The target is a putative restriction endonuclease domain-containing protein from Bacillales, possibly just one domain of it. The site combines one face of an N-terminal helix with a neighboring strand and nearby loops.

Target sequence: MSQRDLAFVHLLTELNYFARENQSGTVLPRTLVSIEEKEVAVIPDIVFVKRARSGIIQINRICGVPDLVVEIVSNPSHRDKLLGKKKETYARCTVPEYWVADPFEKTVRKYMLVGGTYQETDNSRLFPDLQVQLLDSGKG

Starting minibinder, 92 residues: DDDDEDEDEDEKEYRKRKGFKVSEKFTSIMTFIMSFQQGFYNEYHYEEFEKIFKKLPKKLRKIIDKILNSKNSPFSRSSYRELIKIFSEASQ

Predicted complex (target, then binder):
Amino acid sequence: MSQRDLAFVHLLTELNYFARENQSGTVLPRTLVSIEEKEVAVIPDIVFVKRARSGIIQINRICGVPDLVVEIVSNPSHRDKLLGKKKETYARCTVPEYWVADPFEKTVRKYMLVGGTYQETDNSRLFPDLQVQLLDSGKG
Amino acid sequence: DDDDEDEDEDEKEYRKRKGFKVSEKFTSIMTFIMSFQQGFYNEYHYEEFEKIFKKLPKKLRKIIDKILNSKNSPFSRSSYRELIKIFSEASQ
């Protein structure tokens, strides 16, 4: 099991556990997100939708803007895309929080949308005080 | 322009692949389990899950069946850590 796969399961599990304990919303992995007014369709690694906004969740897709998108780095060129064009796309779609998890650098970069641009932050408003340790593949 | 099609391109890629790459077998399993246990059935998640599930060792299939049928404790951290350990060992 790769470092990317381990990071995916760890993040998905921790986010889902937090959301369940706080009844704050729904955490869904690899679900098509369709934002019609922006002509955007993506499959993020993990999304979160607040409980009050659960109406955007349909059978096979999310029809609207998730409250959080999490993307996981697979390799260095993918990291450049996630921190570049993909980040710009999510900002244009007004996704309130965007996280980039890098299992190779062992970091989770958290961005909060402020005034139309992402600002990096230590602490999520959606998942306050949550720390996710990215571990080495299978042996760590 | 070309950028107008980027996100529609992602949807087309989703359908063209007809499931996950072999190297992402574990993520396909976890994707279906986590969605389904929350009451969100996704037919693309199920299709890829089923292809992989059929080819898994019997021991692993029984564990996944137990997780899918558990209504009292569906998202235990210990259950997912055990599944990670077993699946990682089986892939070696």

All structures and binding outcomes here are computed predictions, not measurements.

Initially, the binder's helix 2 lays F26, T27, M30, T31 and M34 across a mostly hydrophobic target patch that includes F8, V9, L12 and P29. The following loop and helix 3 meet target N60, while helix 5 lies against the target's helix. Substitutions always refer to the binder, and each mutant is compared with the baseline, meaning the best design so far.

The first mutant, S23N+T31L+F75W+I84T, is expected to reduce affinity sharply. In the baseline, T31 rests on target P29 and I84 on target M1 and V9, while S23 and F75 only graze the site. Threonine at 84 may weaken a hydrophobic contact, but the mutant has no reliable pose to confirm that.

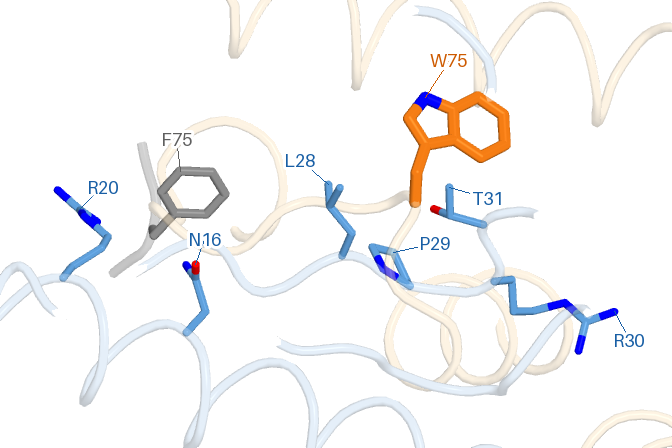
F75W near target N16, R20 and L28 to T31, with the old side chain gray, the new one orange and target residues blue. Only one of the repeated predictions is pictured each time, with dashes for its possible hydrogen bonds; the discussion ignores those that don't recur across predictions.

D6Y+E11L+F26L+R77A is also expected to reduce affinity greatly. The two helix 1 positions have no stable target contacts. However, F26L shrinks the side chain covering target M1 and V9, and R77A removes the one that pairs with target E14 and leans on Y17. Either loss could contribute.

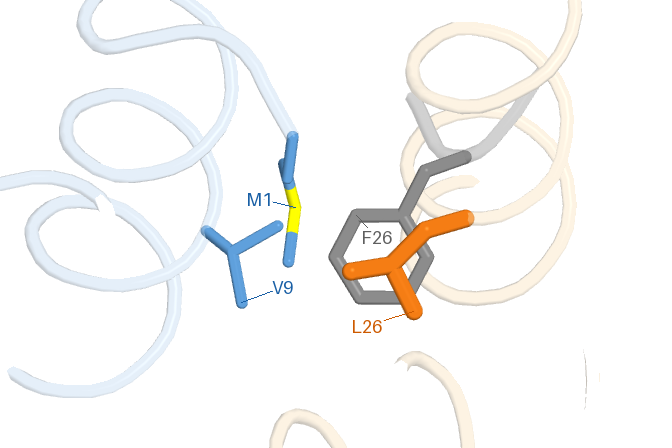
F26L beside target M1 and V9.

With D4P+Y41R+Y44R+F75L, the expectation is reduced affinity. D4 has no steady partner, Y44 lies against target N60, and loop residues Y41 and F75 touch the target lightly. Losing three aromatic rings while adding two positive charges may unsettle the interface's edges.

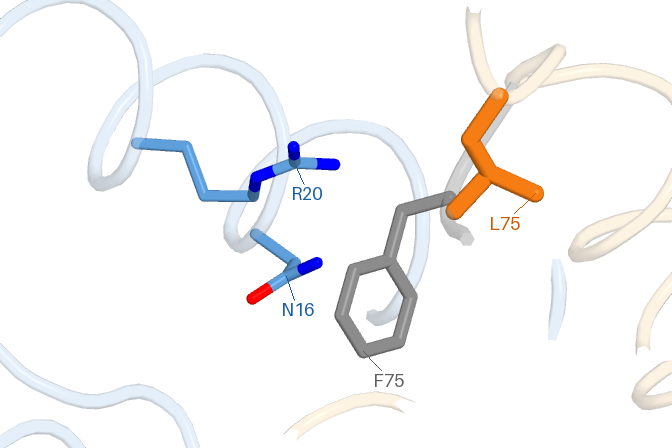
F75L with target N16 and R20.

Y44E alone is expected to reduce affinity. It replaces the helix 3 ring lying against target N60 with a flexible, charged side chain, and no dependable binding mode emerges. Glutamate plausibly offers a poorer packing surface in this baseline.

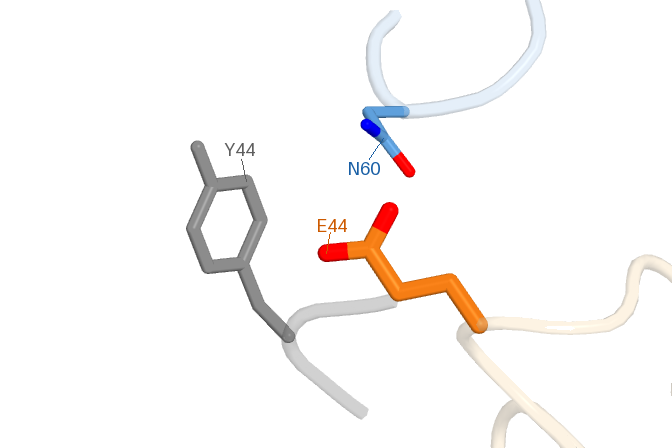
Y44E next to target N60.

E7P+M34Q+S35D+E43T is expected to reduce affinity substantially. Baseline M34 reaches target L12, N16 and P29, S35 brushes target L28 and P29, and E43 hydrogen-bonds to target N60. An amide and a carboxylate could be costly to bury on that largely nonpolar surface, and proline may disturb helix 1.

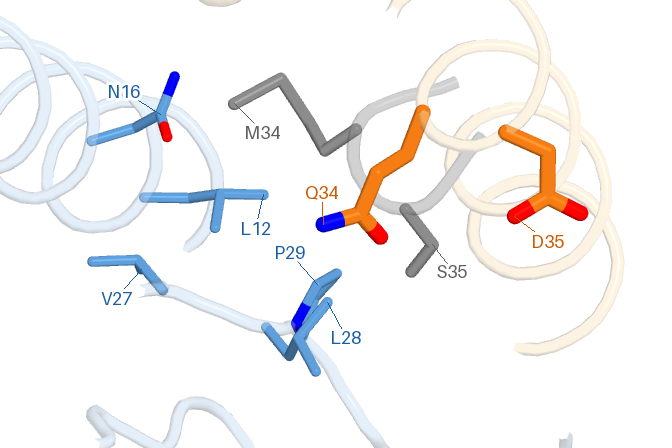
M34Q+S35D among target L12, N16 and V27 to P29.

For T27F+T31W+Q38L+S88W, a large reduction in affinity is expected. The threonines sit on target F8 and P29, where big rings may not fit, while S88 only skims target M1. Leucine also cannot reproduce the side-chain hydrogen bond from Q38 to the backbone of target V27.

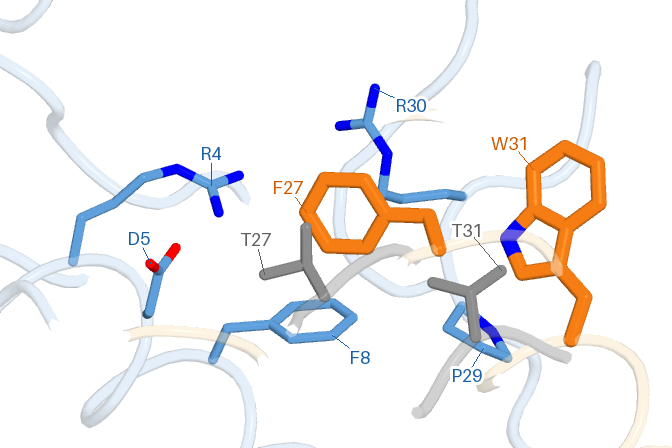
T27F+T31W near target D5, F8, P29 and R30.

M34V by itself is expected to reduce affinity. Methionine extends from helix 2 to target L12, N16 and P29, and the valine version cannot be placed confidently. With the surrounding residues unchanged, the shorter side chain probably leaves that space underfilled.

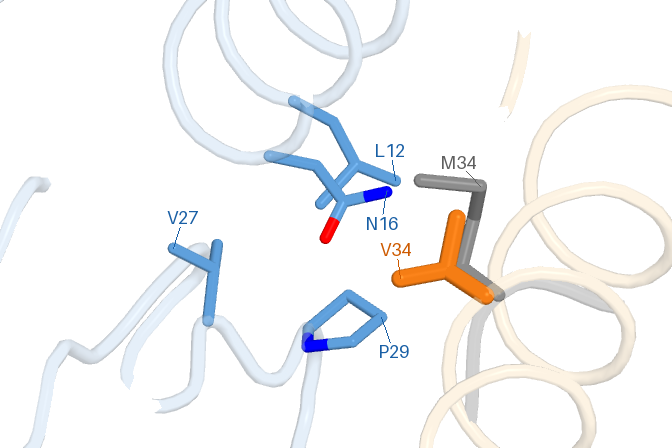
M34V with target L12, N16, V27 and P29.

One position along, S35Q is expected to reduce affinity too. Serine makes only glancing contact with target L28 and P29. There may be little room for a longer polar side chain, although the mutant's placement is too uncertain to show a clash.

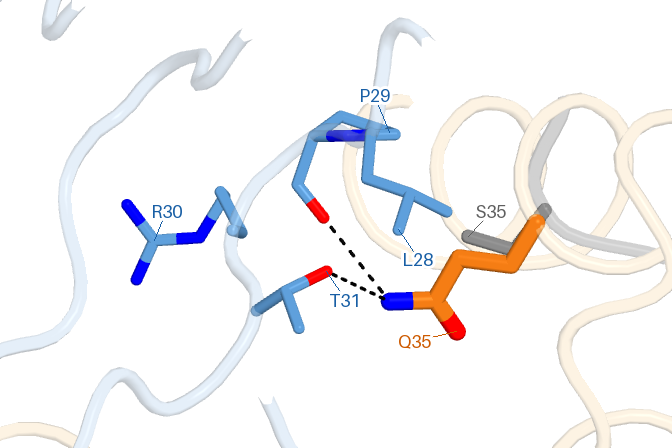
S35Q alongside target L28 to T31.

D6S+S23D+E24K+Y41H is expected to reduce affinity markedly. None of the original residues makes a firm contact, so lost packing explains little. Charge repulsion is a possibility, since helix 2 would now present an aspartate near target D5 and a lysine near target R30.

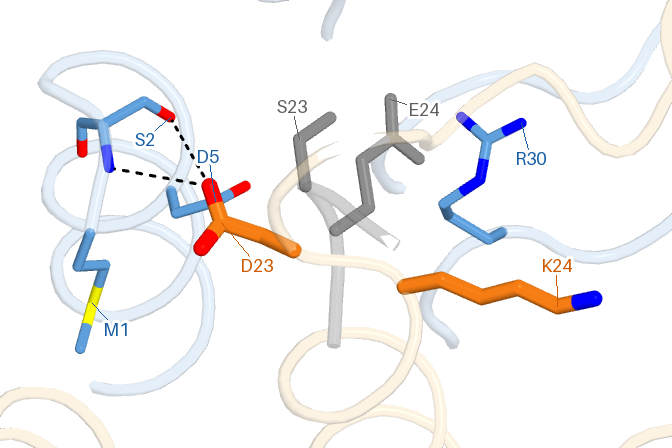
S23D+E24K near target M1, S2, D5 and R30.

Combining D4Y+F40L+E43Y+Y44F is expected to reduce affinity by a wide margin. Loop residue F40 spans target L28 and I57, while E43 and Y44 engage target N60. Leucine may bridge that gap less well, and tyrosine may not preserve the glutamate's side-chain hydrogen bond.

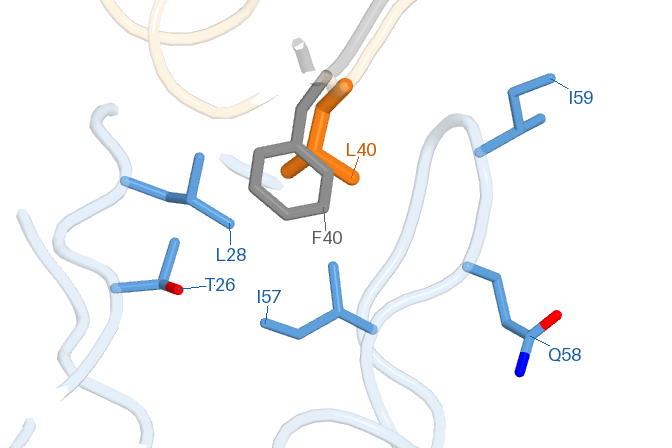
F40L with target T26, L28 and I57 to I59.

E11H+Y44W+P74F+F75W brings a steep expected reduction in affinity. In the baseline, Y44 meets target N60, and P74 and F75 lightly touch target R20. Larger rings could crowd these spots, and losing proline could loosen the loop before helix 5, but no trustworthy pose distinguishes these explanations.

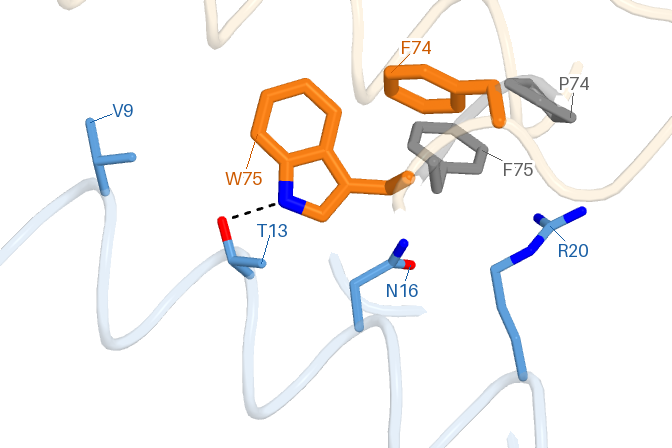
P74F+F75W near target V9, T13, N16 and R20.

E11Q+E43P+H45F+R77G is expected to reduce affinity severely. Proline lacks both the backbone NH and the carboxylate of E43, which hydrogen-bonds to target N60. Phenylalanine cannot copy the bond from H45 to the backbone of target R30, and glycine gives up the salt bridge to target E14. Their separate costs are unknown.

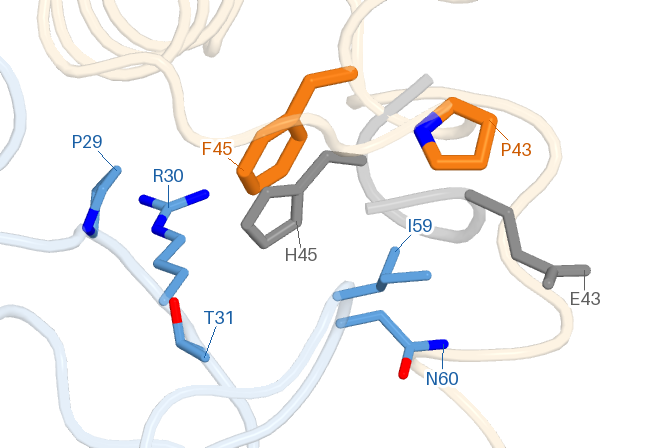
E43P+H45F with target P29 to T31, I59 and N60.

The mutant D3Q+S35Y+F75R+R77K is expected to reduce affinity strongly. Tyrosine adds bulk where serine just brushes target L28 and P29, consistent with the crowding suggested for S35Q. F75R also brings a positive charge near target R20, while R77K keeps its charge but changes its reach toward target E14.

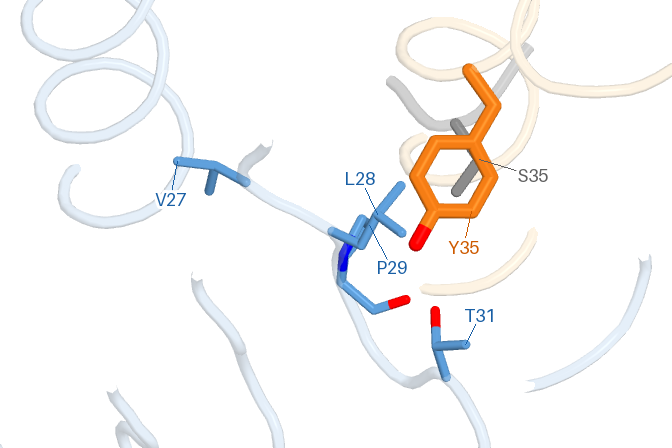
S35Y beside target V27, L28, P29 and T31.

On its own, N42R is expected to reduce affinity drastically. This loop asparagine nestles against target N60 and hydrogen-bonds to its backbone. Arginine is probably too long to keep that geometry. Like every mutant so far, this one lacks a convincing bound pose, and the starting design remains the baseline.

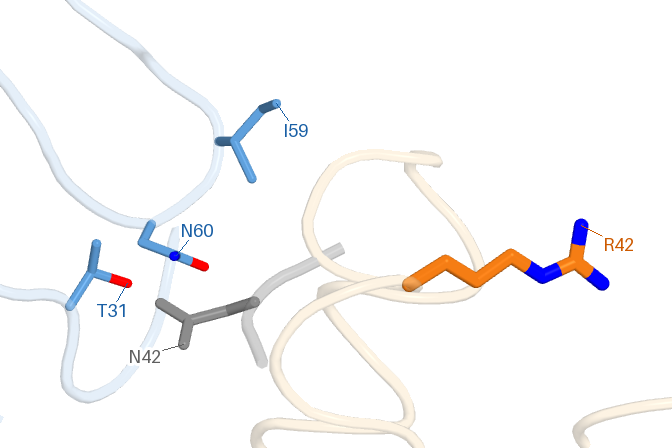
N42R near target T31, I59 and N60.

R15E+M30V+T31I+M34V is expected to enhance affinity, and it becomes the baseline. Where T31 met only target P29, I31 reaches target F8, P29 and R30. V30 keeps the contact with target V9, and V34 retains target L12 and P29 but lets go of N16. Position 15 has no stable contact either way. The binder also shifts, gaining hydrogen bonds between the backbones of Y41 and target N60, and from H45 to the backbone of target P29.

Notice that M34V is unfavorable alone. Perhaps shortening both methionines while adding a hydrophobic isoleucine lets helix 2 settle differently, though no one substitution can take the credit.

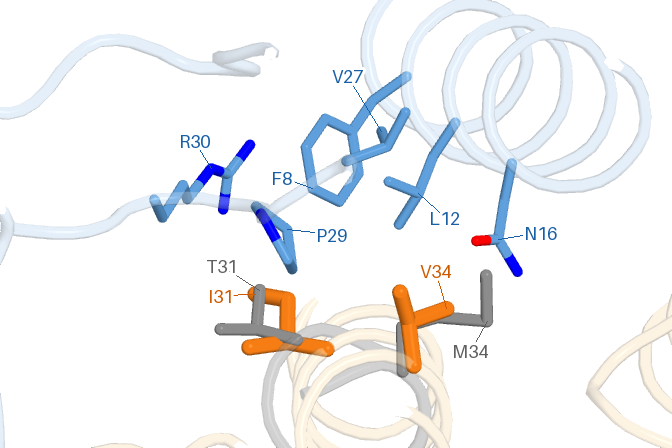
T31I+M34V among target F8, L12, N16, P29 and R30.

Adding D3L+Y14L+T27V+S88E is expected to enhance affinity further, so all four carry forward. On helix 2, valine swaps threonine's hydroxyl for a methyl and touches target D5 as well as F8, while V34 loses its contact with target P29. The other three positions have no persistent contacts before or after; Y14 has already left its initial partner, target I43. T27V is the likeliest contributor, but it is not tested separately.

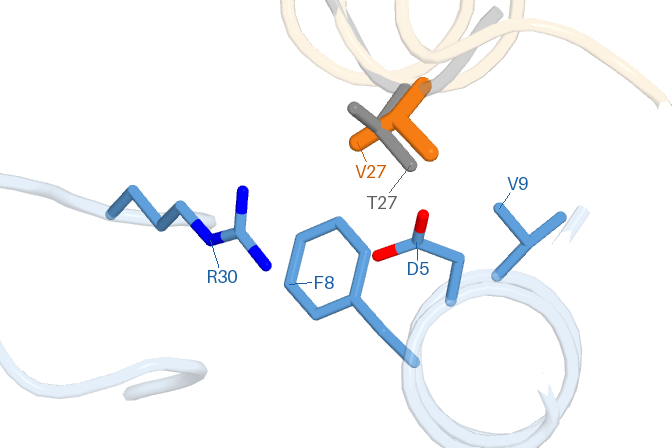
T27V with target D5, F8, V9 and R30.

R77P is expected to enhance affinity greatly and is kept. In this baseline, the arginine's original salt bridge has faded to a slight touch on target E14. Proline instead fits against target H10, T13 and E14. Elsewhere, Q38 gains contact with target R20 and the F75 backbone hydrogen-bonds to target N16, while I31 releases target R30 and Y44 releases target N60.

Proline often suits the beginning of a helix, so it may steady helix 5 while supplying a compact packing surface. The earlier alanine, glycine and lysine lack that ring, but they came with other substitutions on a different baseline, which limits the comparison.

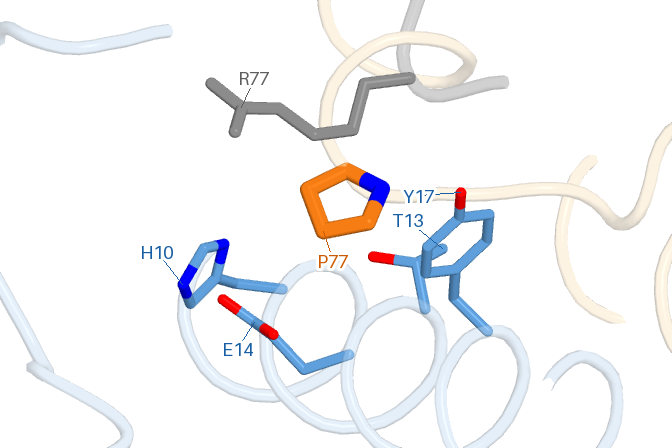
R77P beside target H10, T13, E14 and Y17.

The best design overall is therefore D3L+Y14L+R15E+T27V+M30V+T31I+M34V+R77P+S88E. Its interface is confidently modelled, and the combination is expected to enhance affinity greatly over the start.

Final sequence: DDLDEDEDEDEKELEKRKGFKVSEKFVSIVIFIVSFQQGFYNEYHYEEFEKIFKKLPKKLRKIIDKILNSKNSPFSPSSYRELIKIFEEASQ

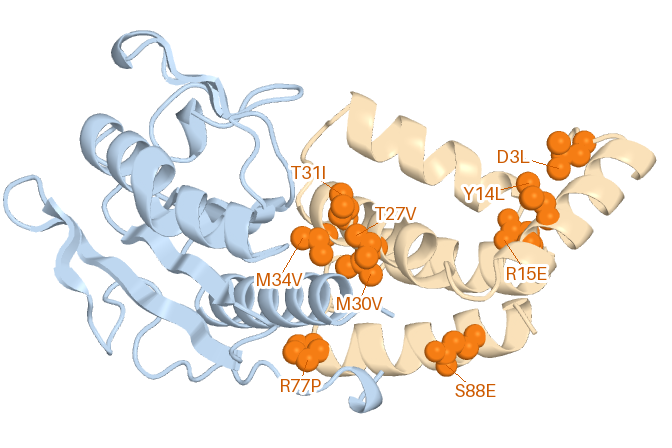
The whole final complex, with the target pale blue, the binder pale orange and side chains that differ from the start as orange spheres.

For this target, the predictions favor a hydrophobic helix 2 face built from F26 and compact, branched residues at 27, 30, 31 and 34, covering target M1, F8, V9, L12 and P29. Polar residues flank it, with S23 hydrogen-bonding to target D5 and Q38 to the backbone of target V27. On helix 5, they favor proline at 77, a tyrosine at 80 that lies along the target's helix and hydrogen-bonds to its H10, and a hydrophobic residue at 84 against target M1.

Toward the target's strand and loops, the favored design keeps an aromatic F40 on target L28 and I57. The backbones of binder residues 41 and 43 hydrogen-bond to target N60, and H45 bonds to the backbone of target P29 and R30.

The clearest things to avoid, at least on the starting design, are arginine at 42, glutamate at 44, glutamine at 35 and shortening M34 in isolation. More tentatively, because the evidence comes from combined substitutions, the predictions disfavor large rings at 27, 31 and 35, and like charges facing target D5, R20 or R30.